Tuning an antibody against a bacterial HPr family protein

The target is an HPr family phosphocarrier protein from bacteria. Its binding site combines a greasy helical patch with neighboring strands and loops that offer acidic side chains and exposed backbone. The binder is an antibody Fv with a heavy chain (HC) and a light chain (LC).

Target sequence: MNTRLTVNLNDFAKARKFSNETSKFLSEIDVIRGRYVVDGKSALGILTIDLSKPVDVEIHSSDPYEIKRFNDIMGEFV

Starting design: VH: QVQLVQSGAEVKKPGSSVKVSCKASGYIFTGDIVNWVRQAPGQGLEWMGWIVPLRGVAYYNPKFKGRVTITADKSTSTAYMELSSLRSEDTAVYYCARMNYHKGMVYWGQGTTVTVSS VL: DIVMTQSPDSLAVSLGERATINCRSSQSLLGSRGINRLEWYQQKPGQPPKLLIYKASTRASGVPDRFSGSGSGTDFTLTISSLQAEDVAVYYCFHSYNDLQTFGGGTKVEIK

Computed backbone of the complex, before any changes:
Amino acid sequence: MNTRLTVNLNDFAKARKFSNETSKFLSEIDVIRGRYVVDGKSALGILTIDLSKPVDVEIHSSDPYEIKRFNDIMGEFV
Amino acid sequence: QVQLVQSGAEVKKPGSSVKVSCKASGYIFTGDIVNWVRQAPGQGLEWMGWIVPLRGVAYYNPKFKGRVTITADKSTSTAYMELSSLRSEDTAVYYCARMNYHKGMVYWGQGTTVTVSS
Amino acid sequence: DIVMTQSPDSLAVSLGERATINCRSSQSLLGSRGINRLEWYQQKPGQPPKLLIYKASTRASGVPDRFSGSGSGTDFTLTISSLQAEDVAVYYCFHSYNDLQTFGGGTKVEIK
Repeated sequence: MNTRLTVNLNDFAKARKFSNETSKFLSEIDVIRGRYVVDGKSALGILTIDLSKPVDVEIHSSDPYEIKRFNDIMGEFV
Repeated sequence: QVQLVQSGAEVKKPGSSVKVSCKASGYIFTGDIVNWVRQAPGQGLEWMGWIVPLRGVAYYNPKFKGRVTITADKSTSTAYMELSSLRSEDTAVYYCARMNYHKGMVYWGQGTTVTVSS
Repeated sequence: DIVMTQSPDSLAVSLGERATINCRSSQSLLGSRGINRLEWYQQKPGQPPKLLIYKASTRASGVPDRFSGSGSGTDFTLTISSLQAEDVAVYYCFHSYNDLQTFGGGTKVEIK
């Protein structure tokens, strides 16, 4: 199970659903494109990224249950 | 150099609408955010909403109960804020500000005075 | 909604003395990578606001060293180490932690 995944947020509906899902996690989540990093729970930040290309999402957790849930939920955006 | 130039002062009757424009010059940036902020006489700053012009996606302060519409025209680098059903308490200076997600509202328009009186 | 509470509402300080302004948020503004999404703005009479500090403690370009920001989470401070005449203004804290953004009520700083 991975703490960092590559996702596709290439339309507004996906990006909006993504931020709703990430907001349900207690651990910090980053959305990363190269050197550009935004808070993965922030629709404001996510909408500033060029979403025509895949981005990385990373959860900062050591809880195996939370990491499993992260992989399950993020799977719809992979 | 980046400038934000707003439309001129307006005098309006209660119940009418006002549309303020904010034209960016010296810059085209499709990932930036435009905020709208107002200030009633003698009062503090009040956030009204933001738009990401590239996406056409806007978000609003719910205090305005759907009376605010924020739009952008990418081809003219112009953002707009329309406030409907005007009341006397809407008398304020209205600012647009360009926000960099990592640094905040770095560039501000000069302000547009809107006066609502009967 | 995140409520931003500033104190004091007004502050009179002698030239060259320290001015201290507090801002408290109803929820933590600490986001990913340890970044507080808290900013300070200065507004002089008749002018639009000007960004002073972002990420709670980083000075914006061109802002004099006498301005510093500190704090994390829910409690933040703007300090003017040696007040100058040109620092007479209203100071606002502001958060962009989530989609709803809010200014504090402002703190008016005057020469004593």

Numbering runs sequentially along each chain, and residues without an HC or LC label belong to the target. The helical patch includes Phe12, Leu44, Leu47 and Thr48, while the strands contribute Asp30 and Tyr36 through Asp39. Each round makes one or more swaps in the parent, the best design so far. All structures and binding changes here are computed predictions, with nothing measured.

Round 1. HC R55N shortens a CDR-H2 arginine that lies against Leu47 and hydrogen bonds to the Ile49 backbone. Checked in silico, it looks like a binder upgrade. HC Asn55 bonds to the Leu47 backbone instead and reaches Phe12. A compact amide probably suits this hydrophobic edge better than a long, charged side chain. The variant becomes the parent.

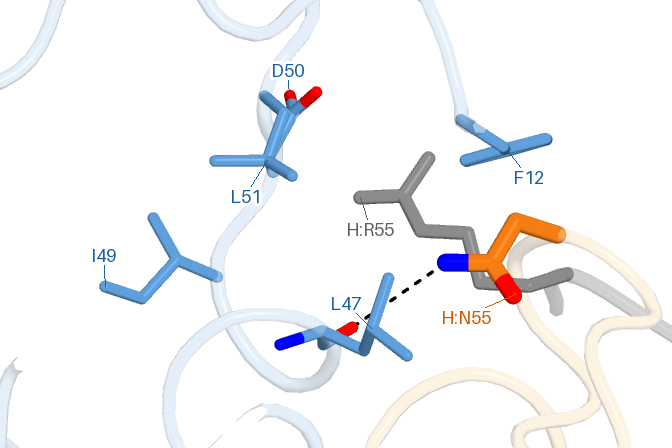
HC R55N near target Phe12, Leu47 and Ile49, with the old side chain in gray, the new one in orange and target residues in blue. Only one of the repeated predictions is pictured each time, with dashes for its possible hydrogen bonds; the discussion ignores those that don't recur across predictions.

Round 2. HC V57L enlarges a valine that rests against Phe12 and Leu47. The variant is thought to be less able to bind the target. HC Leu57 keeps Leu47 but loses Phe12, which suggests that the shorter, branched shape of valine matters more than extra greasy surface. The valine stays.

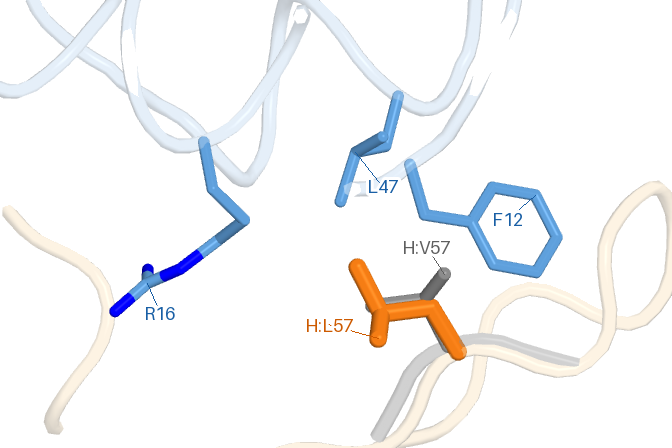
HC V57L with target Phe12, Arg16 and Leu47.

Round 3. Next is HC Y101F + LC G31L + LC R33L + LC G34Y. HC Tyr101 sits against Val38, Leu44 and Gly45 and hydrogen bonds to the Asp39 backbone. LC Arg33 forms a salt bridge with Asp30, contacts Val37 and bonds to Glu28 through its backbone. Both LC glycines graze Glu28, and LC Gly31 also brushes Asp39. The set is a large predicted loss for binding, with no reliable placement on the target. Removing a hydroxyl and a charge while crowding CDR-L1 could all contribute, so no single swap can be blamed.

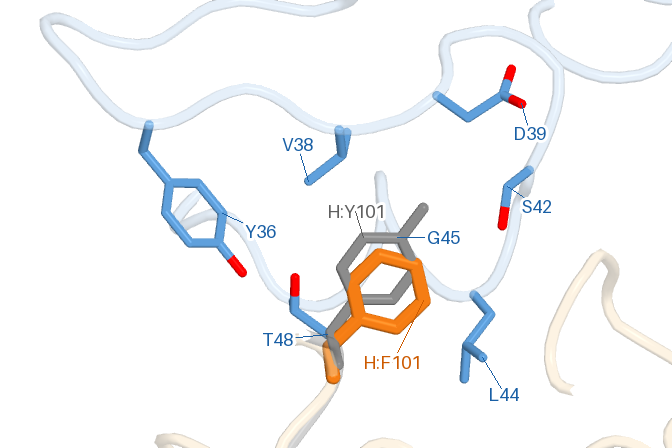
HC Y101F laid onto the parent's pose, with target Val38, Asp39, Leu44 and Gly45.

Round 4. In HC I33L + LC S32K + LC S96W + LC D99F, HC Ile33 starts out against Leu44 and Thr48. LC Ser32 hydrogen bonds to Asp30 and Asp39 and touches Glu28, while LC Ser96 and LC Asp99 skim the region around Leu44. When modeled, this combination appears to impair binding severely. No trustworthy pose emerges, and the parent stands. The larger side chains may simply not fit, though their effects cannot be separated.

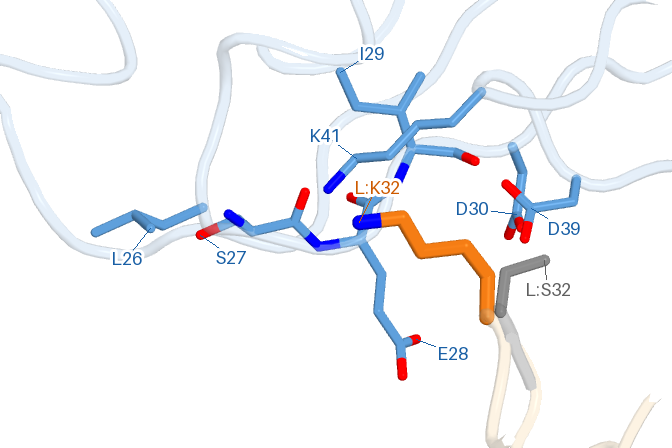
LC S32K laid onto the parent's pose, with target Glu28, Asp30 and Asp39.

Round 5. LC R33S trims the arginine that pairs with Asp30, leans on Val37 and bonds to Glu28. Taken on its own, it appears to disfavor binding in the model. LC Ser33 only brushes Asp30 and Val37, and HC Asn55 loses its bond to the Leu47 backbone. Serine has neither the reach nor the charge for a salt bridge, which likely explains the drop. The arginine is kept.

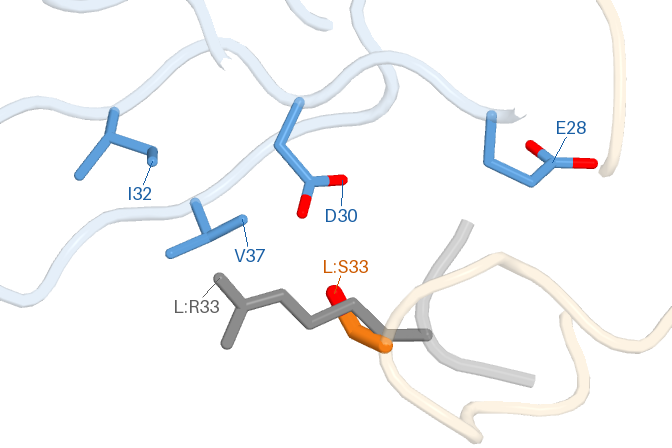
LC R33S with target Glu28, Asp30 and Val37.

Round 6. HC V52P puts a ring in place of a valine that touches Leu47. The prediction: essentially no change in binding. HC Pro52 still meets Leu47, which gains contact with HC Asn55 and HC Tyr59 but loses HC Val57. HC Tyr59 also reaches Ala43. The packing seems to be redistributed with no net benefit, and the parent is unchanged.

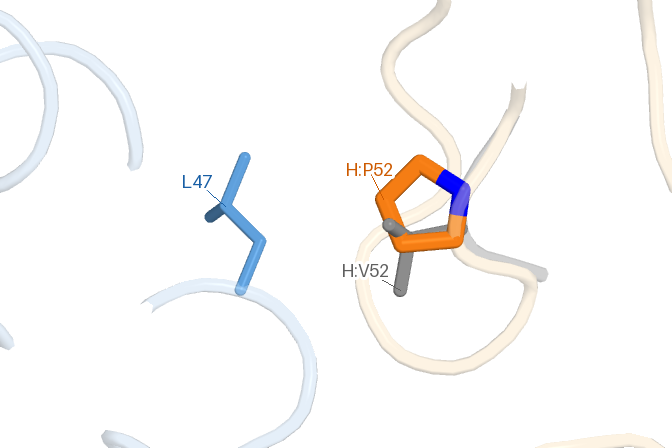
HC V52P with target Leu47.

Round 7. HC Y101H + LC S32M changes the tyrosine lodged among Val38, Leu44 and Gly45 and the serine bonded to Asp30 and Asp39. Checked in silico, the pair looks like a major downgrade, with no dependable binding pose. Histidine may be too short to reproduce the tyrosine's bond to the Asp39 backbone, and the methionine side chain cannot donate a hydrogen bond to Asp30. Either could be responsible.

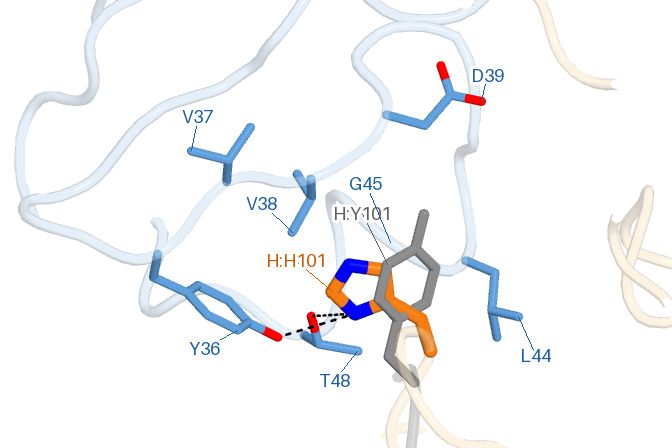
HC Y101H with target Val38, Asp39, Leu44 and Gly45.

Round 8. LC Q101L replaces a CDR-L3 glutamine at the fringe of Leu44. This variant is predicted to be better able to bind the target. LC Leu101 makes equally faint contact, so the contacts do not explain the gain, although a nonpolar neighbor may suit Leu44. The swap is carried forward.

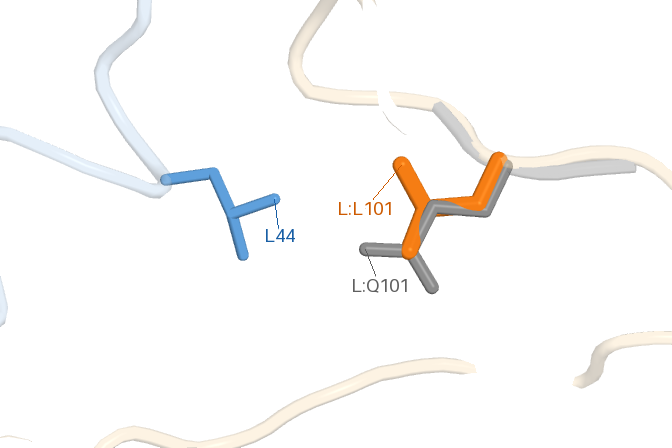
LC Q101L with target Leu44.

Round 9. HC L54R + LC G31A alters a leucine loosely adjoining Leu47 through Asp50 and a glycine that grazes Glu28 and Asp39. The pair is a predicted gain for binding. HC Arg54 hydrogen bonds to the Thr48 backbone and lies against Asp50, while LC Ala31 settles against Asp39. HC Tyr59 picks up a bond to Arg16, and LC Ser32 loses its backbone bond to Asp39. Both swaps plausibly firm up loose contacts, but their shares are unknown. Both join the parent.

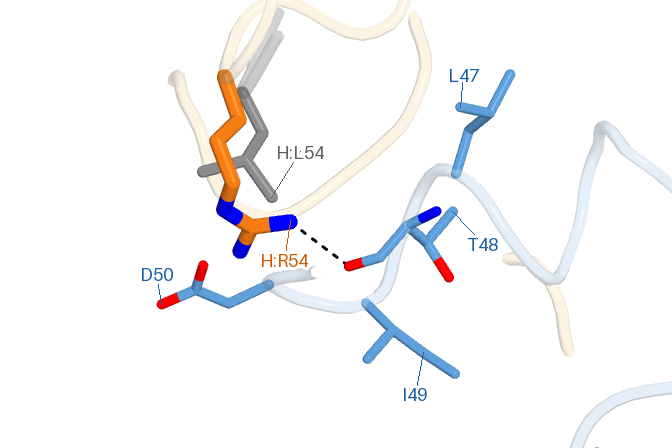
HC L54R with target Leu47, Thr48, Ile49 and Asp50.

Round 10. HC V106E adds a charge at a CDR-H3 position that has no steady contact with the target. In the model, it appears to leave binding unaffected. HC Glu106 stays out of reach too, which probably explains the indifference, though LC Leu101 now sits more firmly against Leu44. The parent keeps its valine.

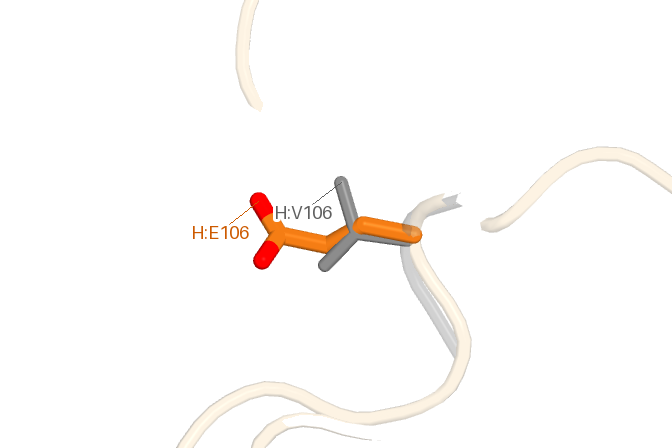
HC V106E, with no target residue close enough to be drawn.

Round 11. LC D99E lengthens an aspartate that now touches Ala43 and hydrogen bonds to its backbone. Taken on its own, the swap is computed to be about binding-neutral. LC Glu99 loses the bond and only skims Ala43, suggesting that this contact contributes little. The parent stays as it is.

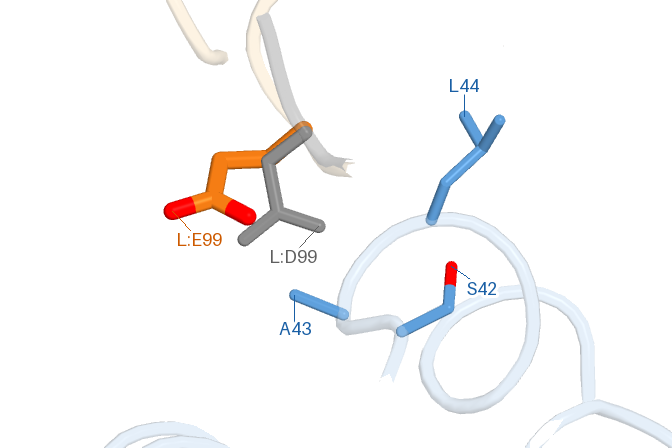
LC D99E with target Ser42, Ala43 and Leu44.

Round 12. HC Y59F + HC Y101E replaces the tyrosine bonded to Arg16 and the one that bonds to Asp39 from beside Val38, Leu44 and Gly45. The prediction: a far worse binder, with no convincing pose. Glutamate would put a negative charge between hydrophobic residues and close to Asp39, a likely mismatch. However, HC Phe59 also lacks the hydroxyl for Arg16, so the cause is not isolated.

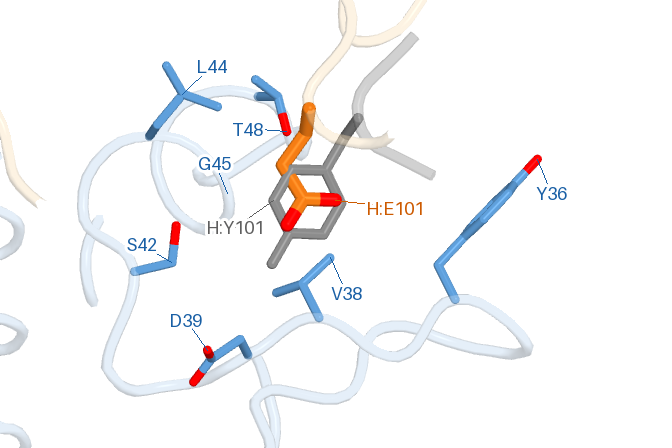
HC Y101E with target Val38, Asp39, Leu44 and Gly45.

Round 13. HC Y59P changes only the tyrosine that hydrogen bonds to Arg16. Checked in silico, it looks like a downgrade. HC Pro59 makes no lasting target contact, and a new salt bridge between LC Asp99 and Arg16 does not make up the difference. The cost may come from the missing side chain or from proline straining the backbone. The tyrosine remains.

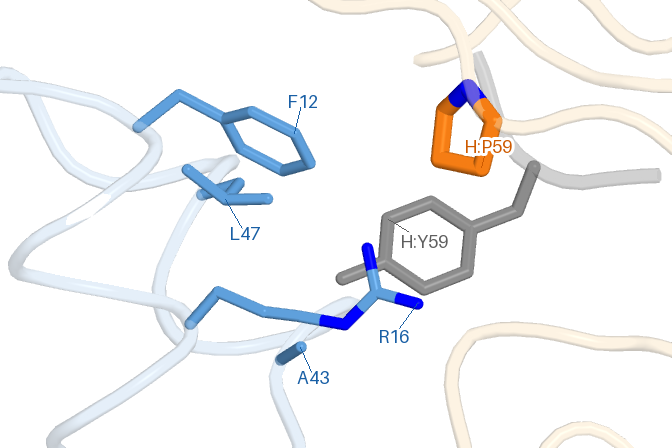
HC Y59P with target Phe12, Arg16, Ala43 and Leu47.

Round 14. Here the swaps are HC F29Q + HC V106E + LC S32N + LC D99E. Neither HC position steadily touches the target. LC Ser32 bonds to Asp30 and sits against Glu28 and Asp39, and LC Asp99 bonds to the Ala43 backbone. The variant is expected to be better able to bind the target. LC Asn32 keeps Asp30 and Asp39 and adds a hydrogen bond to the Val38 backbone. LC Glu99 loosens from Ala43, HC Tyr59 releases Arg16, and LC Arg33 loses some contact with Asp30 but keeps the salt bridge. Both glutamate swaps were neutral alone, making the asparagine a plausible contributor, though HC Gln29 or the combination could matter. All four are carried forward.

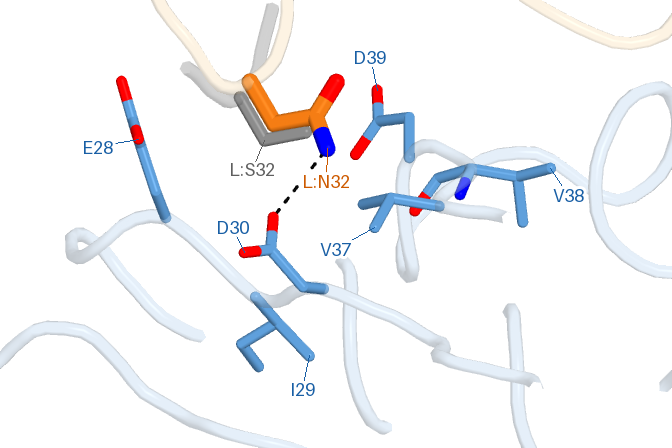
LC S32N with target Asp30, Val38 and Asp39.

Round 15. HC V52I adds a carbon to the valine beside Leu47. It is predicted to be binding-neutral. HC Ile52 reaches Thr48 as well, HC Arg54 gains a bond to the Ile49 backbone, and LC Arg33 closes up on Asp30. Meanwhile HC Trp50 and HC Tyr59 lose Leu47. The gains and losses seem to cancel, and the valine stays.

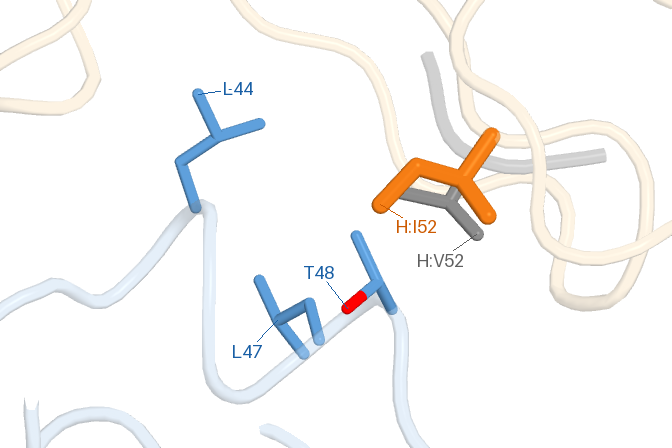
HC V52I with target Leu44, Leu47 and Thr48.

Round 16. LC S96T adds a methyl group to a serine that just grazes Leu44. As modeled, it appears to leave binding about the same. LC Thr96 remains peripheral, although HC Met99 comes into contact with Leu44. So small a change at the fringe is probably easy to absorb, and it is not adopted.

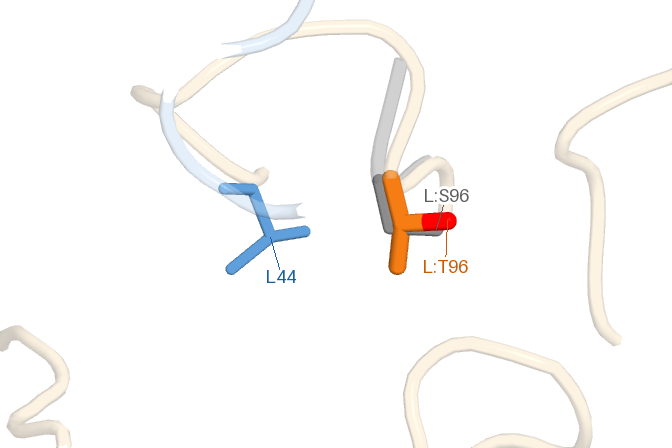
LC S96T with target Leu44.

Round 17. HC R54S + LC R37S removes one arginine that engages the Thr48 backbone and Asp50, and another that lightly touches Leu44. Taken together, they are predicted to disfavor binding strongly. Neither serine holds a target contact, and the pose shifts. HC Val52 and HC Asn55 slide from Leu47 to Thr48, HC Val57 loses Phe12, and HC Tyr101 picks up Ser42. One or both arginines may keep the loops in register, so the parent retains both.

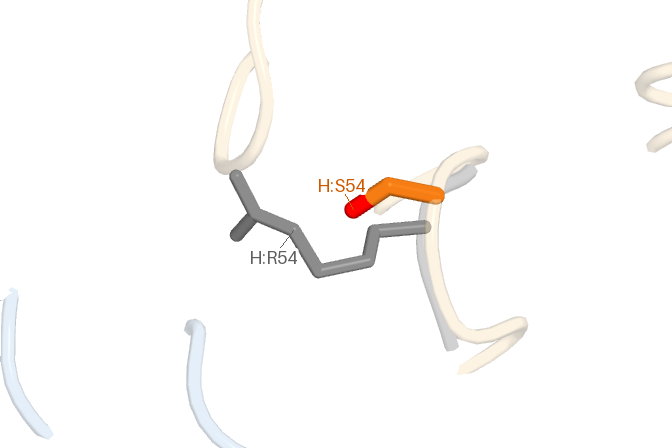
HC R54S with the parent laid onto the new pose and no target residue close enough to be drawn.

The best design is the one from round 14, predicted to bind far better than the start, with a confidently modeled interface. It carries HC F29Q + L54R + R55N + V106E and LC G31A + S32N + D99E + Q101L.

Final design: VH: QVQLVQSGAEVKKPGSSVKVSCKASGYIQTGDIVNWVRQAPGQGLEWMGWIVPRNGVAYYNPKFKGRVTITADKSTSTAYMELSSLRSEDTAVYYCARMNYHKGMEYWGQGTTVTVSS VL: DIVMTQSPDSLAVSLGERATINCRSSQSLLANRGINRLEWYQQKPGQPPKLLIYKASTRASGVPDRFSGSGSGTDFTLTISSLQAEDVAVYYCFHSYNELLTFGGGTKVEIK

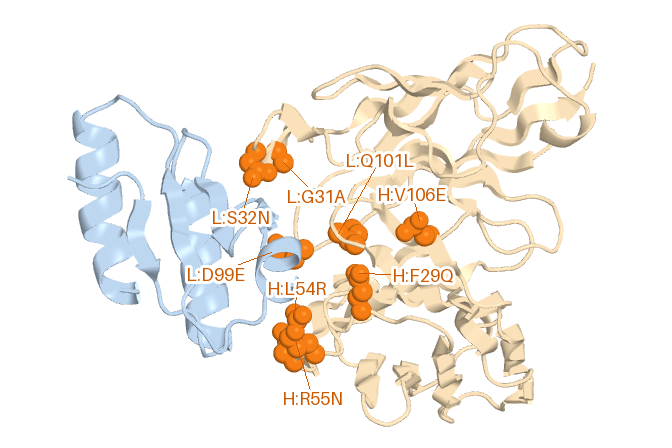
The whole final complex, with the target in pale blue, the binder in pale orange and side chains that differ from the start as orange spheres.

So what does this target want? On the helical patch, the predictions favor well-fitted hydrophobic side chains: HC Ile33 and HC Trp50 against Leu44, a modest nonpolar residue at HC 52, valine at HC 57 between Phe12 and Leu47, and tyrosine at HC 59. Leucine is preferred to glutamine at LC 101. HC Tyr101 links the patch to the Asp39 backbone, with HC His102 alongside at Tyr36 and Val37. Every variant lacking that tyrosine fares far worse, though it is never changed alone.

Around the patch, the predictions favor hydrogen bond donors and positive charge: asparagine at HC 55 for the Leu47 backbone and arginine at LC 33 for Asp30. Arginine at HC 54, alanine at LC 31 and asparagine at LC 32 are also favored, although only tested in combinations. HC 106 and LC 99 tolerate glutamate. The changes to avoid are leucine at HC 57, proline at HC 59, cutting the interface arginines down to serine, and loading the light-chain loops with several bulky residues at once.